Q: The target is a type IV restriction endonuclease Mrr domain-containing protein from Sulfurovum sp. AS07-7, possibly just one domain: MKELVELLAKKGIVFKSLKSIDASKLKSRKKIDIYIGVDLKNSYCALFQIYKKSRFIKKDANEVVELVQRLETFNESKIKFRYIIIKSPICSKAKLFLEENDFKVVEKIDAVS
The starting binder is a nanobody: QVQLQESGGGLVQAGGSLRLSCTVSGRISIVNTMGWFRQAAGKGREFVAAMDNVYGNTYHTDSVKGRFTISKDSAKNTMYLQMNSLKPEDTAVYYCAHSNEYDLDNIPGILDNWGQGTQVTVSS

Here is the predicted structure of the unmutated complex.
């Protein structure tokens, strides 16, 4: 999560508040970090960090889109911006599906891979 | 369920230095804010300093600015308050405080988990 916040800061996206949301409150047992943020323009943002080591596939993307919908219900607000960091290889169909659902996919920057 | 343990308090002469430590255990979020409050005898608690774990910003009340430095060792989950140029009016019980949140507009207010306190006494 700190890595995602730092990468967003380099792109000029800074939060004035960040609060962790336990995945169990969204009826999920996944190992995923979930944060609600408010940016400097007072927009609600969702931040997701995925700990899966295997390839991230479309099924995984569907589950994340469902989680953000549950998060909007839980927080009683529209999540205007959606950020996700995935440290494992991502299937192109999964990435496209996230982007079609207004996610910004932040990939790990590897030196030579 | 965060536990806080302060140490490093004691008696020191005016003009002297002291370093307080606070060790944090329990359920600590990667996004967190830590800080220090103090309470002099017969007075309310007042904010001293805080630091967030998001951007590394530090916050100090005006009366300690330039004299006190807040820092942390993330590997040890330990926060420090380096207190230099101590004055008798710095005499108080110092409390470590913590929050698993970050809120730029409410830094003192979000610090809602406190330790037991450590006495600092500055003699003239």
């Amino acid at each position: 999560m700190k890595e995602l916040v730092e990468l967003l800061a380099k792109k000029g996206i800074v939060f004035k508040s960040l609060k962790s949301i336990d995945a169990s409150k969204l009826k999920s047992r996944k190992k995923i970090d979930i944060y609600i943020g408010v940016d400097l323009k007072n927009s609600y943002c969702a931040l997701f960090q995925i700990y899966k080591k295997s390839r991230f596939i479309k099924k995984d993307a569907n589950e994340v889109v469902e989680l953000v919908q549950r998060l909007e219900t839980f927080n009683e607000s529209k999540i205007k911006f959606r950020y996700i960091i995935i440290k494992s290889p991502i299937c192109s169909k999964a990435k496209l599906f996230l982007e079609e659902n207004d996610f910004k996919v932040v990939e790990k920057i590897d030196a030579v891979s | 369920q965060v536990q806080l343990q302060e140490s490093g308090g004691g008696l020191v002469q005016a003009g002297g230095s002291l370093r307080l430590s606070c060790t944090v255990s329990g359920r600590i979020s990667i996004v967190n804010t830590m800080g220090w409050f103090r309470q002099a005898a017969g007075k309310g608690r007042e904010f001293v300093a805080a630091m967030d774990n998001v951007y590394g910003n530090t916050y100090h009340t005006d009366s300690v600015k330039g004299r006190f430095t807040i820092s942390k060792d993330s590997a040890k989950n330990t926060m420090y308050l380096q207190m230099n140029s101590l004055k008798p009016e710095d005499t108080a019980v110092y409390y470590c405080a913590h929050s698993n949140e970050y809120d730029l507009d409410n830094i003192p207010g979000i610090l809602d988990n406190w330790g037991q306190g450590t006495q600092v006494t500055v003699s003239s």
Where do they meet?

A: Mainly along a target strand spanning K16 to S20. The binder's CDR3 pairs with it, while CDR1 reaches target L18 and Y35, and CDR2 meets target V5, V14, F15 and L18. Numbering is sequential along each chain, with no antibody scheme. All structures and binding effects here are computed rather than measured, and may be mistaken.

Q: Could S29T/L104E boost the binder's affinity?

A: No, it is predicted to reduce binding sharply. In the starting design, binder S29 hydrogen-bonds to target Y35, and binder L104 lies against target K16, their backbones bonded. The variant has no reliable placement, so neither change can be singled out.

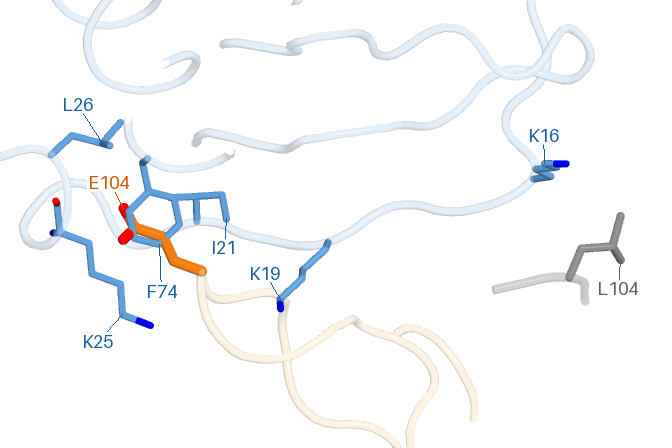
L104E is overlaid on the earlier pose near target K16 and K19, with the old side chain gray, the new one orange and target residues blue. In every panel, a dashed line is a polar contact in that particular model; the discussion ignores those that don't recur across predictions.

Q: Is binding stronger or weaker with Y55R/L104H?

A: Much weaker, by prediction, with no dependable pose. Y55 in CDR2 covers target V5 and V14 and hydrogen-bonds to the target's F15 backbone. Charged arginine may suit those valines poorly, though the histidine could also contribute.

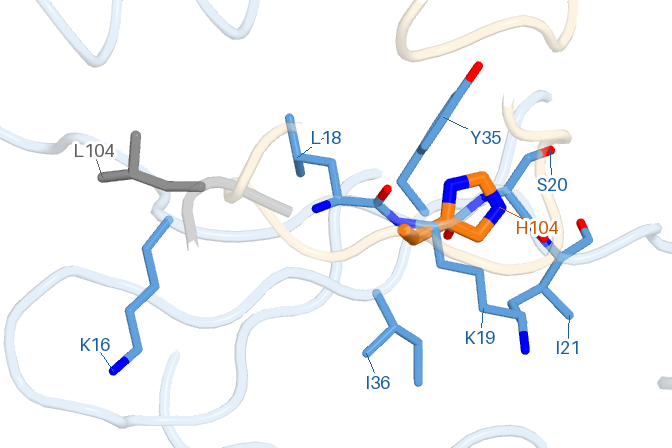
L104H is overlaid on the earlier pose, with target K16, L18 and K19.

Q: Would Y102H bind less well than the incumbent, the best design so far?

A: Yes, far less well in the prediction. Binder Y102 rests on target K16 and S17 and shares a backbone hydrogen bond with target L18. Histidine could make that bond too, yet no convincing pose emerges, suggesting that the tyrosine side chain matters.

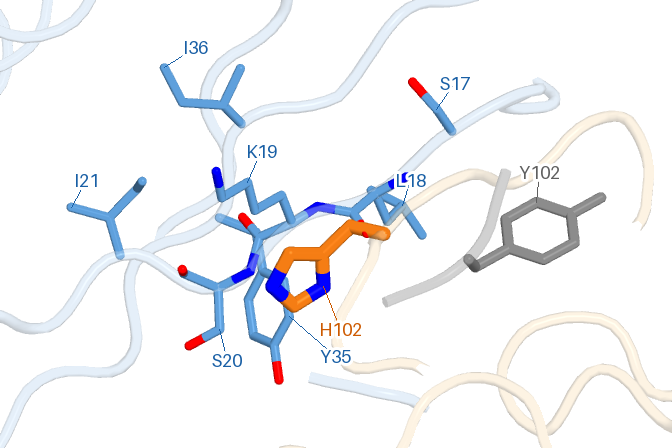
Y102H is shown on the earlier pose, with target S17, L18 and K19.

Q: Verdict on D103S/D105S?

A: Predicted to be strongly detrimental. In CDR3, D103 touches target S17 and D105 forms a salt bridge with target K16. With serines, placement becomes uncertain. Losing negative charge beside a lysine may be costly, but the two changes cannot be separated.

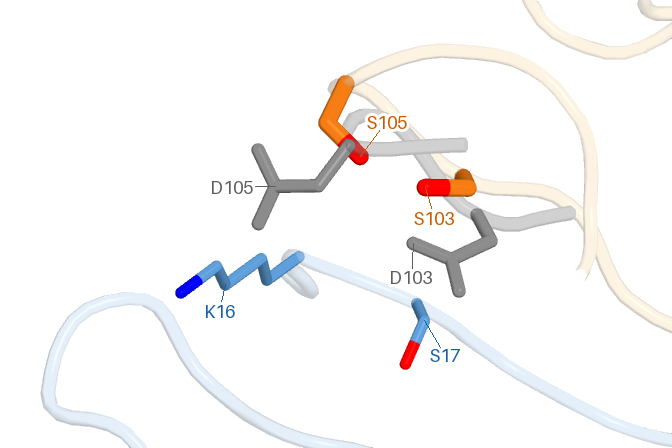
D103S/D105S is shown with target K16 and S17.

Q: Could E101Q/Y102T improve binding?

A: No, it is expected to weaken binding greatly, leaving no trustworthy pose. Binder E101 lies against target K19, and glutamine removes its complementary charge. Threonine removes the ring beside target K16 and S17. Either loss could be responsible.

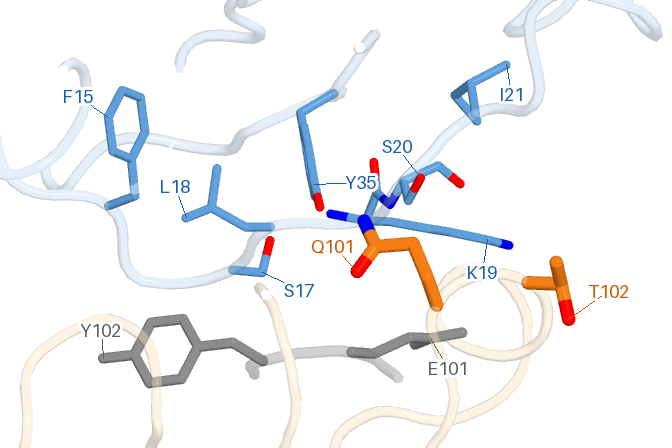
E101Q/Y102T is laid onto the earlier pose, with target S17, L18 and K19.

Q: Stronger or weaker for Y102E alone?

A: Much weaker, as modelled. A flexible acid replaces the ring along the target strand, and the binder cannot be placed reliably. The nearby positive charge of target K16 apparently does not compensate for the lost packing.

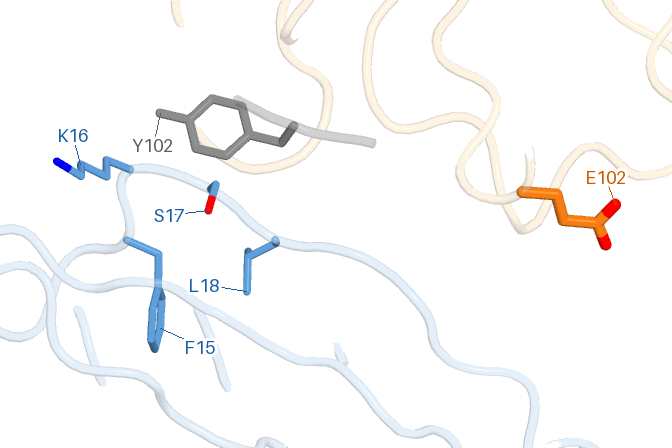
Y102E is overlaid on the earlier pose beside target F15 through L18.

Q: Would S29L bind less well than the incumbent?

A: No, it is predicted to bind better, and becomes the incumbent. This CDR1 position trades its hydrogen bond to target Y35 for glancing contact with target S20 and Y35. Elsewhere, binder N53 gains a hydrogen bond to target K2, and binder Y102 gains packing against target L18, so the benefit may be indirect.

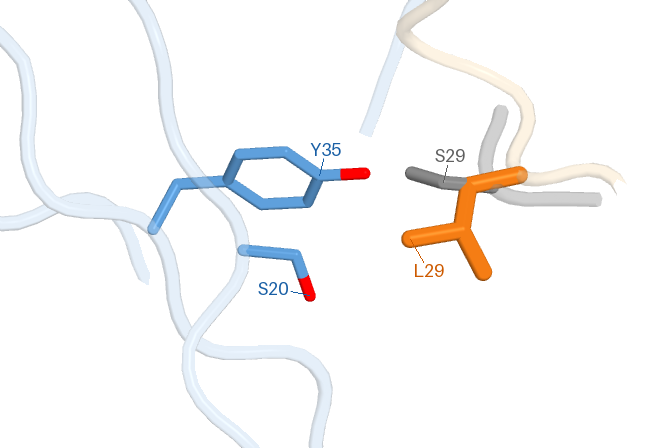
S29L is shown with target S20 and Y35.

Q: Verdict on adding Y102D/L104Y?

A: Strongly detrimental in the prediction. Both binder positions pair with the target strand's backbone in the incumbent, whereas the variant has no settled pose. Earlier changes to Y102 cast suspicion on the aspartate, but this pair does not isolate it.

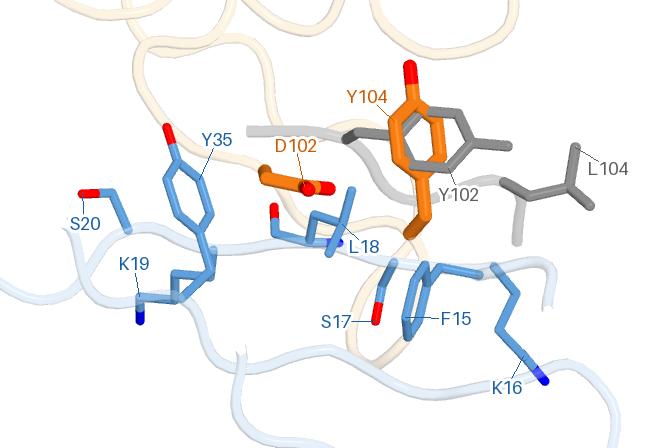
Y102D/L104Y is laid onto the earlier pose beside target F15 through S20.

Q: Could V54G/Y102R raise affinity?

A: No, the predicted affinity falls steeply, and placement is unreliable. Binder V54 and Y102 both contact target L18. Glycine removes one nonpolar side chain, while arginine would bring positive charge near target K16. Both are plausible costs.

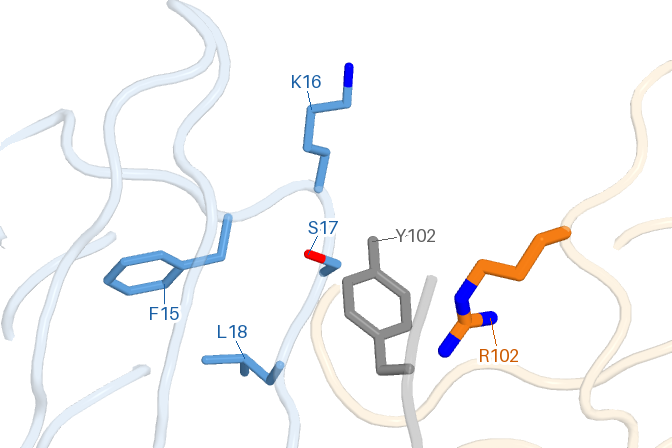
Y102R is shown on the earlier pose beside target F15 through L18.

Q: Which word fits binding with L29M, stronger or weaker?

A: Weaker, by prediction. Methionine grazes target S20 and Y35 just as leucine does, so local contacts do not explain it. A salt bridge between binder R27 and target D22 disappears, which may account for the decline.

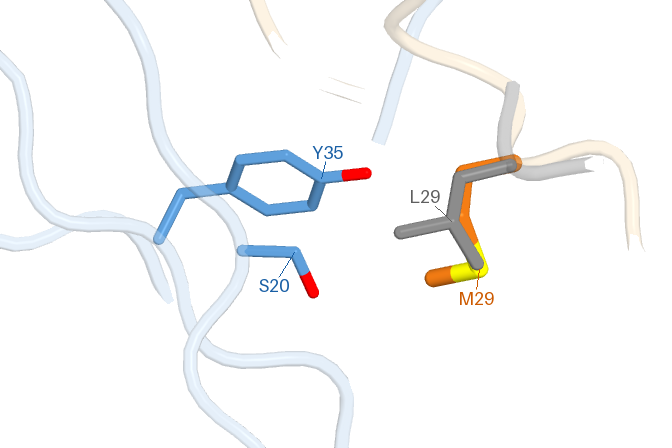
L29M is shown with target S20 and Y35.

Q: Would V31W/D105E bind less well than the incumbent?

A: Yes, it is expected to bind far less well. Binder V31 sits against target L18 and Y35, where tryptophan may be too bulky. Glutamate keeps the charge facing target K16 but lengthens its reach. Without a credible pose, the cause stays open.

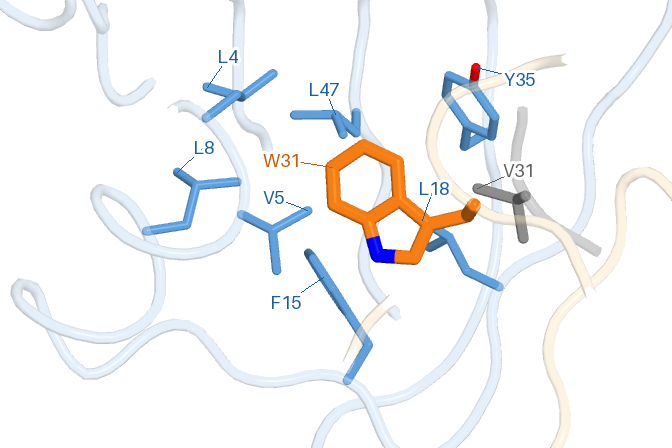
V31W is shown with target V5, F15, L18 and Y35.

Q: Verdict on L29I/I30Q?

A: Computed to be strongly detrimental. Binder I29 now meets target D33, and position 30 leaves target K2 to skim target S20, I21 and D22. Binder N100 gains a backbone bond with target S20, but binder V31 loses target L18 and Y35, and binder N53 loses its bond to target K2. Those losses seem to outweigh the gains.

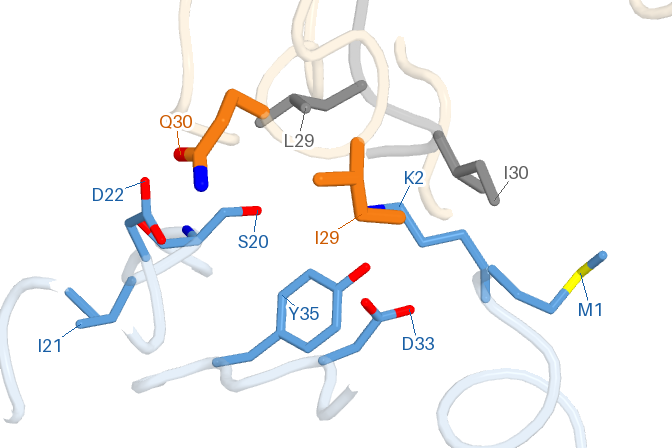
L29I/I30Q is shown with target K2, S20, I21, D22 and D33.

Q: Could Y55G strengthen binding?

A: No, it is predicted to reduce binding severely, with no reliable pose. Glycine removes both the ring covering target V5 and V14 and the hydroxyl available to the target's F15 backbone. This lone change suggests that binder Y55 is an anchor.

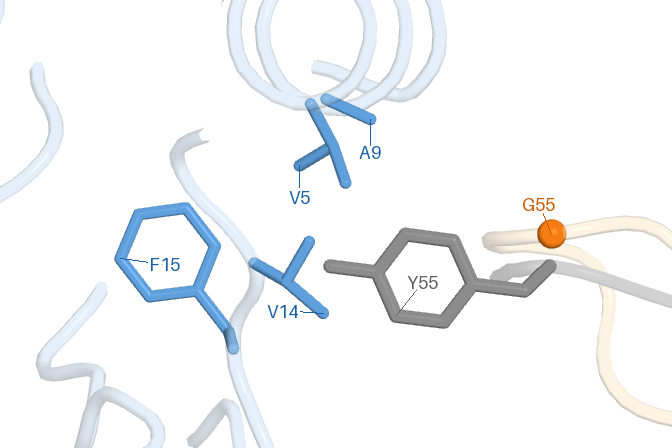
Y55G is shown with target V5, A9, V14 and F15.

Q: Stronger or weaker with N32L/L104Y?

A: Stronger in the prediction, and both changes join S29L in the incumbent. Binder N32 has no steady contact, whereas L32 nestles against target L18, K19 and Y35, whose hydrocarbon surfaces suit leucine. Binder Y104 keeps the backbone bond with target K16 but loses the packing there.

The pose shifts: binder V54 reaches target V5, binder N100 hydrogen-bonds to the target's S20 backbone, and binder I30 and V31 lose their packing. L32 plausibly helps, though neither change is isolated. Tolerance of Y104 here also points toward Y102D as the earlier pair's problem.

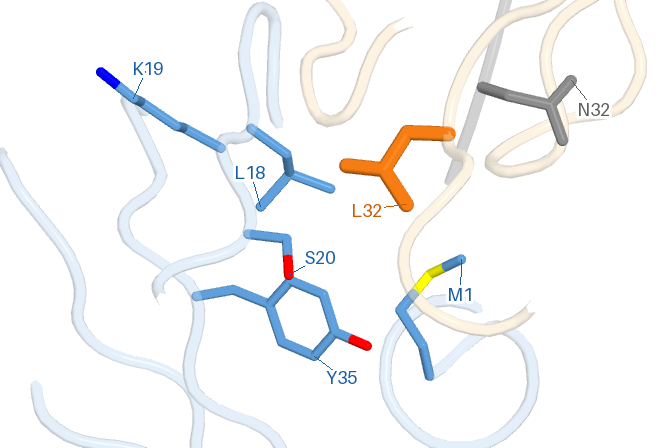
N32L is shown with target L18, K19, S20 and Y35.

Q: Would Y55K/N100K bind less well than this incumbent?

A: Yes, far less well by prediction, with no dependable placement. One lysine replaces the ring over target V5 and V14. The other may disturb hydrogen bonding to target S20 and adds positive charge near target K19. Either could hurt.

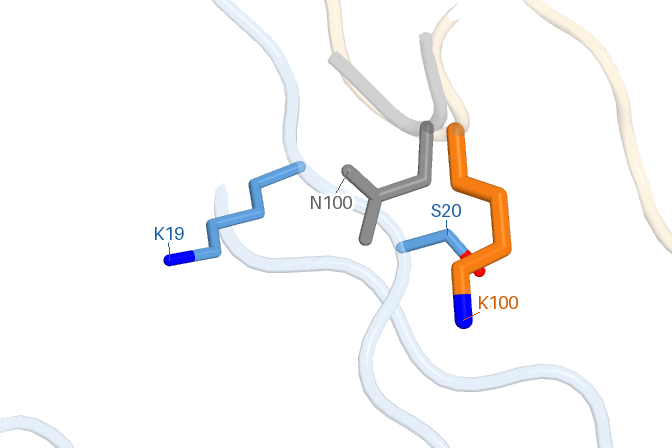
N100K is overlaid on the earlier pose, with target K19 and S20.

Q: Verdict on I30L/V31I?

A: Beneficial in the prediction, so both changes are kept. Binder position 30 goes from brushing target S20 to resting against target D22, and binder L32 adds contact with target S20. Position 31 has no steady contact before or after. CDR1 may simply sit better, with the credit unresolved.

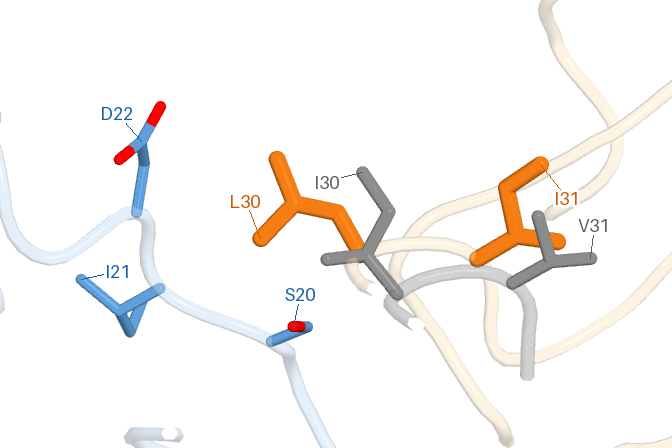
I30L/V31I is shown with target S20, I21 and D22.

Q: Which design is best overall?

A: The one carrying S29L/I30L/V31I/N32L/L104Y, predicted to bind far better than the start through a confidently modelled interface: QVQLQESGGGLVQAGGSLRLSCTVSGRILLILTMGWFRQAAGKGREFVAAMDNVYGNTYHTDSVKGRFTISKDSAKNTMYLQMNSLKPEDTAVYYCAHSNEYDYDNIPGILDNWGQGTQVTVSS

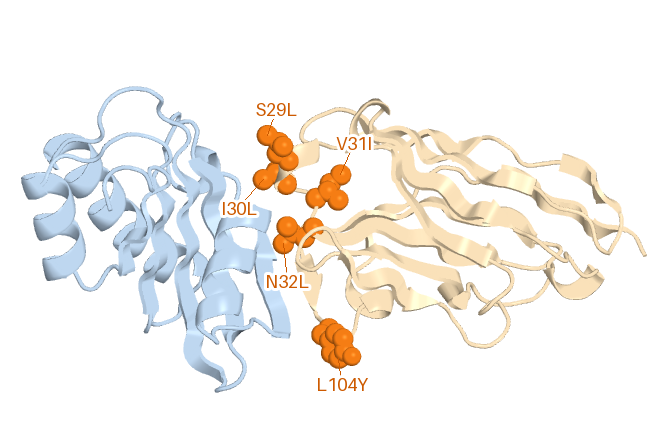
The whole final complex shows the target in pale blue and the binder in pale orange, with side chains that differ from the start as orange spheres.

Q: What does this target want from a binder?

A: The predictions favor a CDR3 that pairs with the target strand, joining the backbones of binder N100, Y102 and Y104 to target S20, L18 and K16. They favor tyrosine at 102, and at 55 over target V5 and V14. Nonpolar binder L32 and V54 cover target L18, while binder R27 and L30 meet target D22 through a salt bridge and packing. Leucine is preferred at 29 despite little direct contact.

They argue against replacing Y55 or Y102, since every design doing so fares far worse. Removing CDR3's negative charges, putting lysine at 100 or tryptophan at 31 also looks unfavorable, though that evidence comes only from paired changes.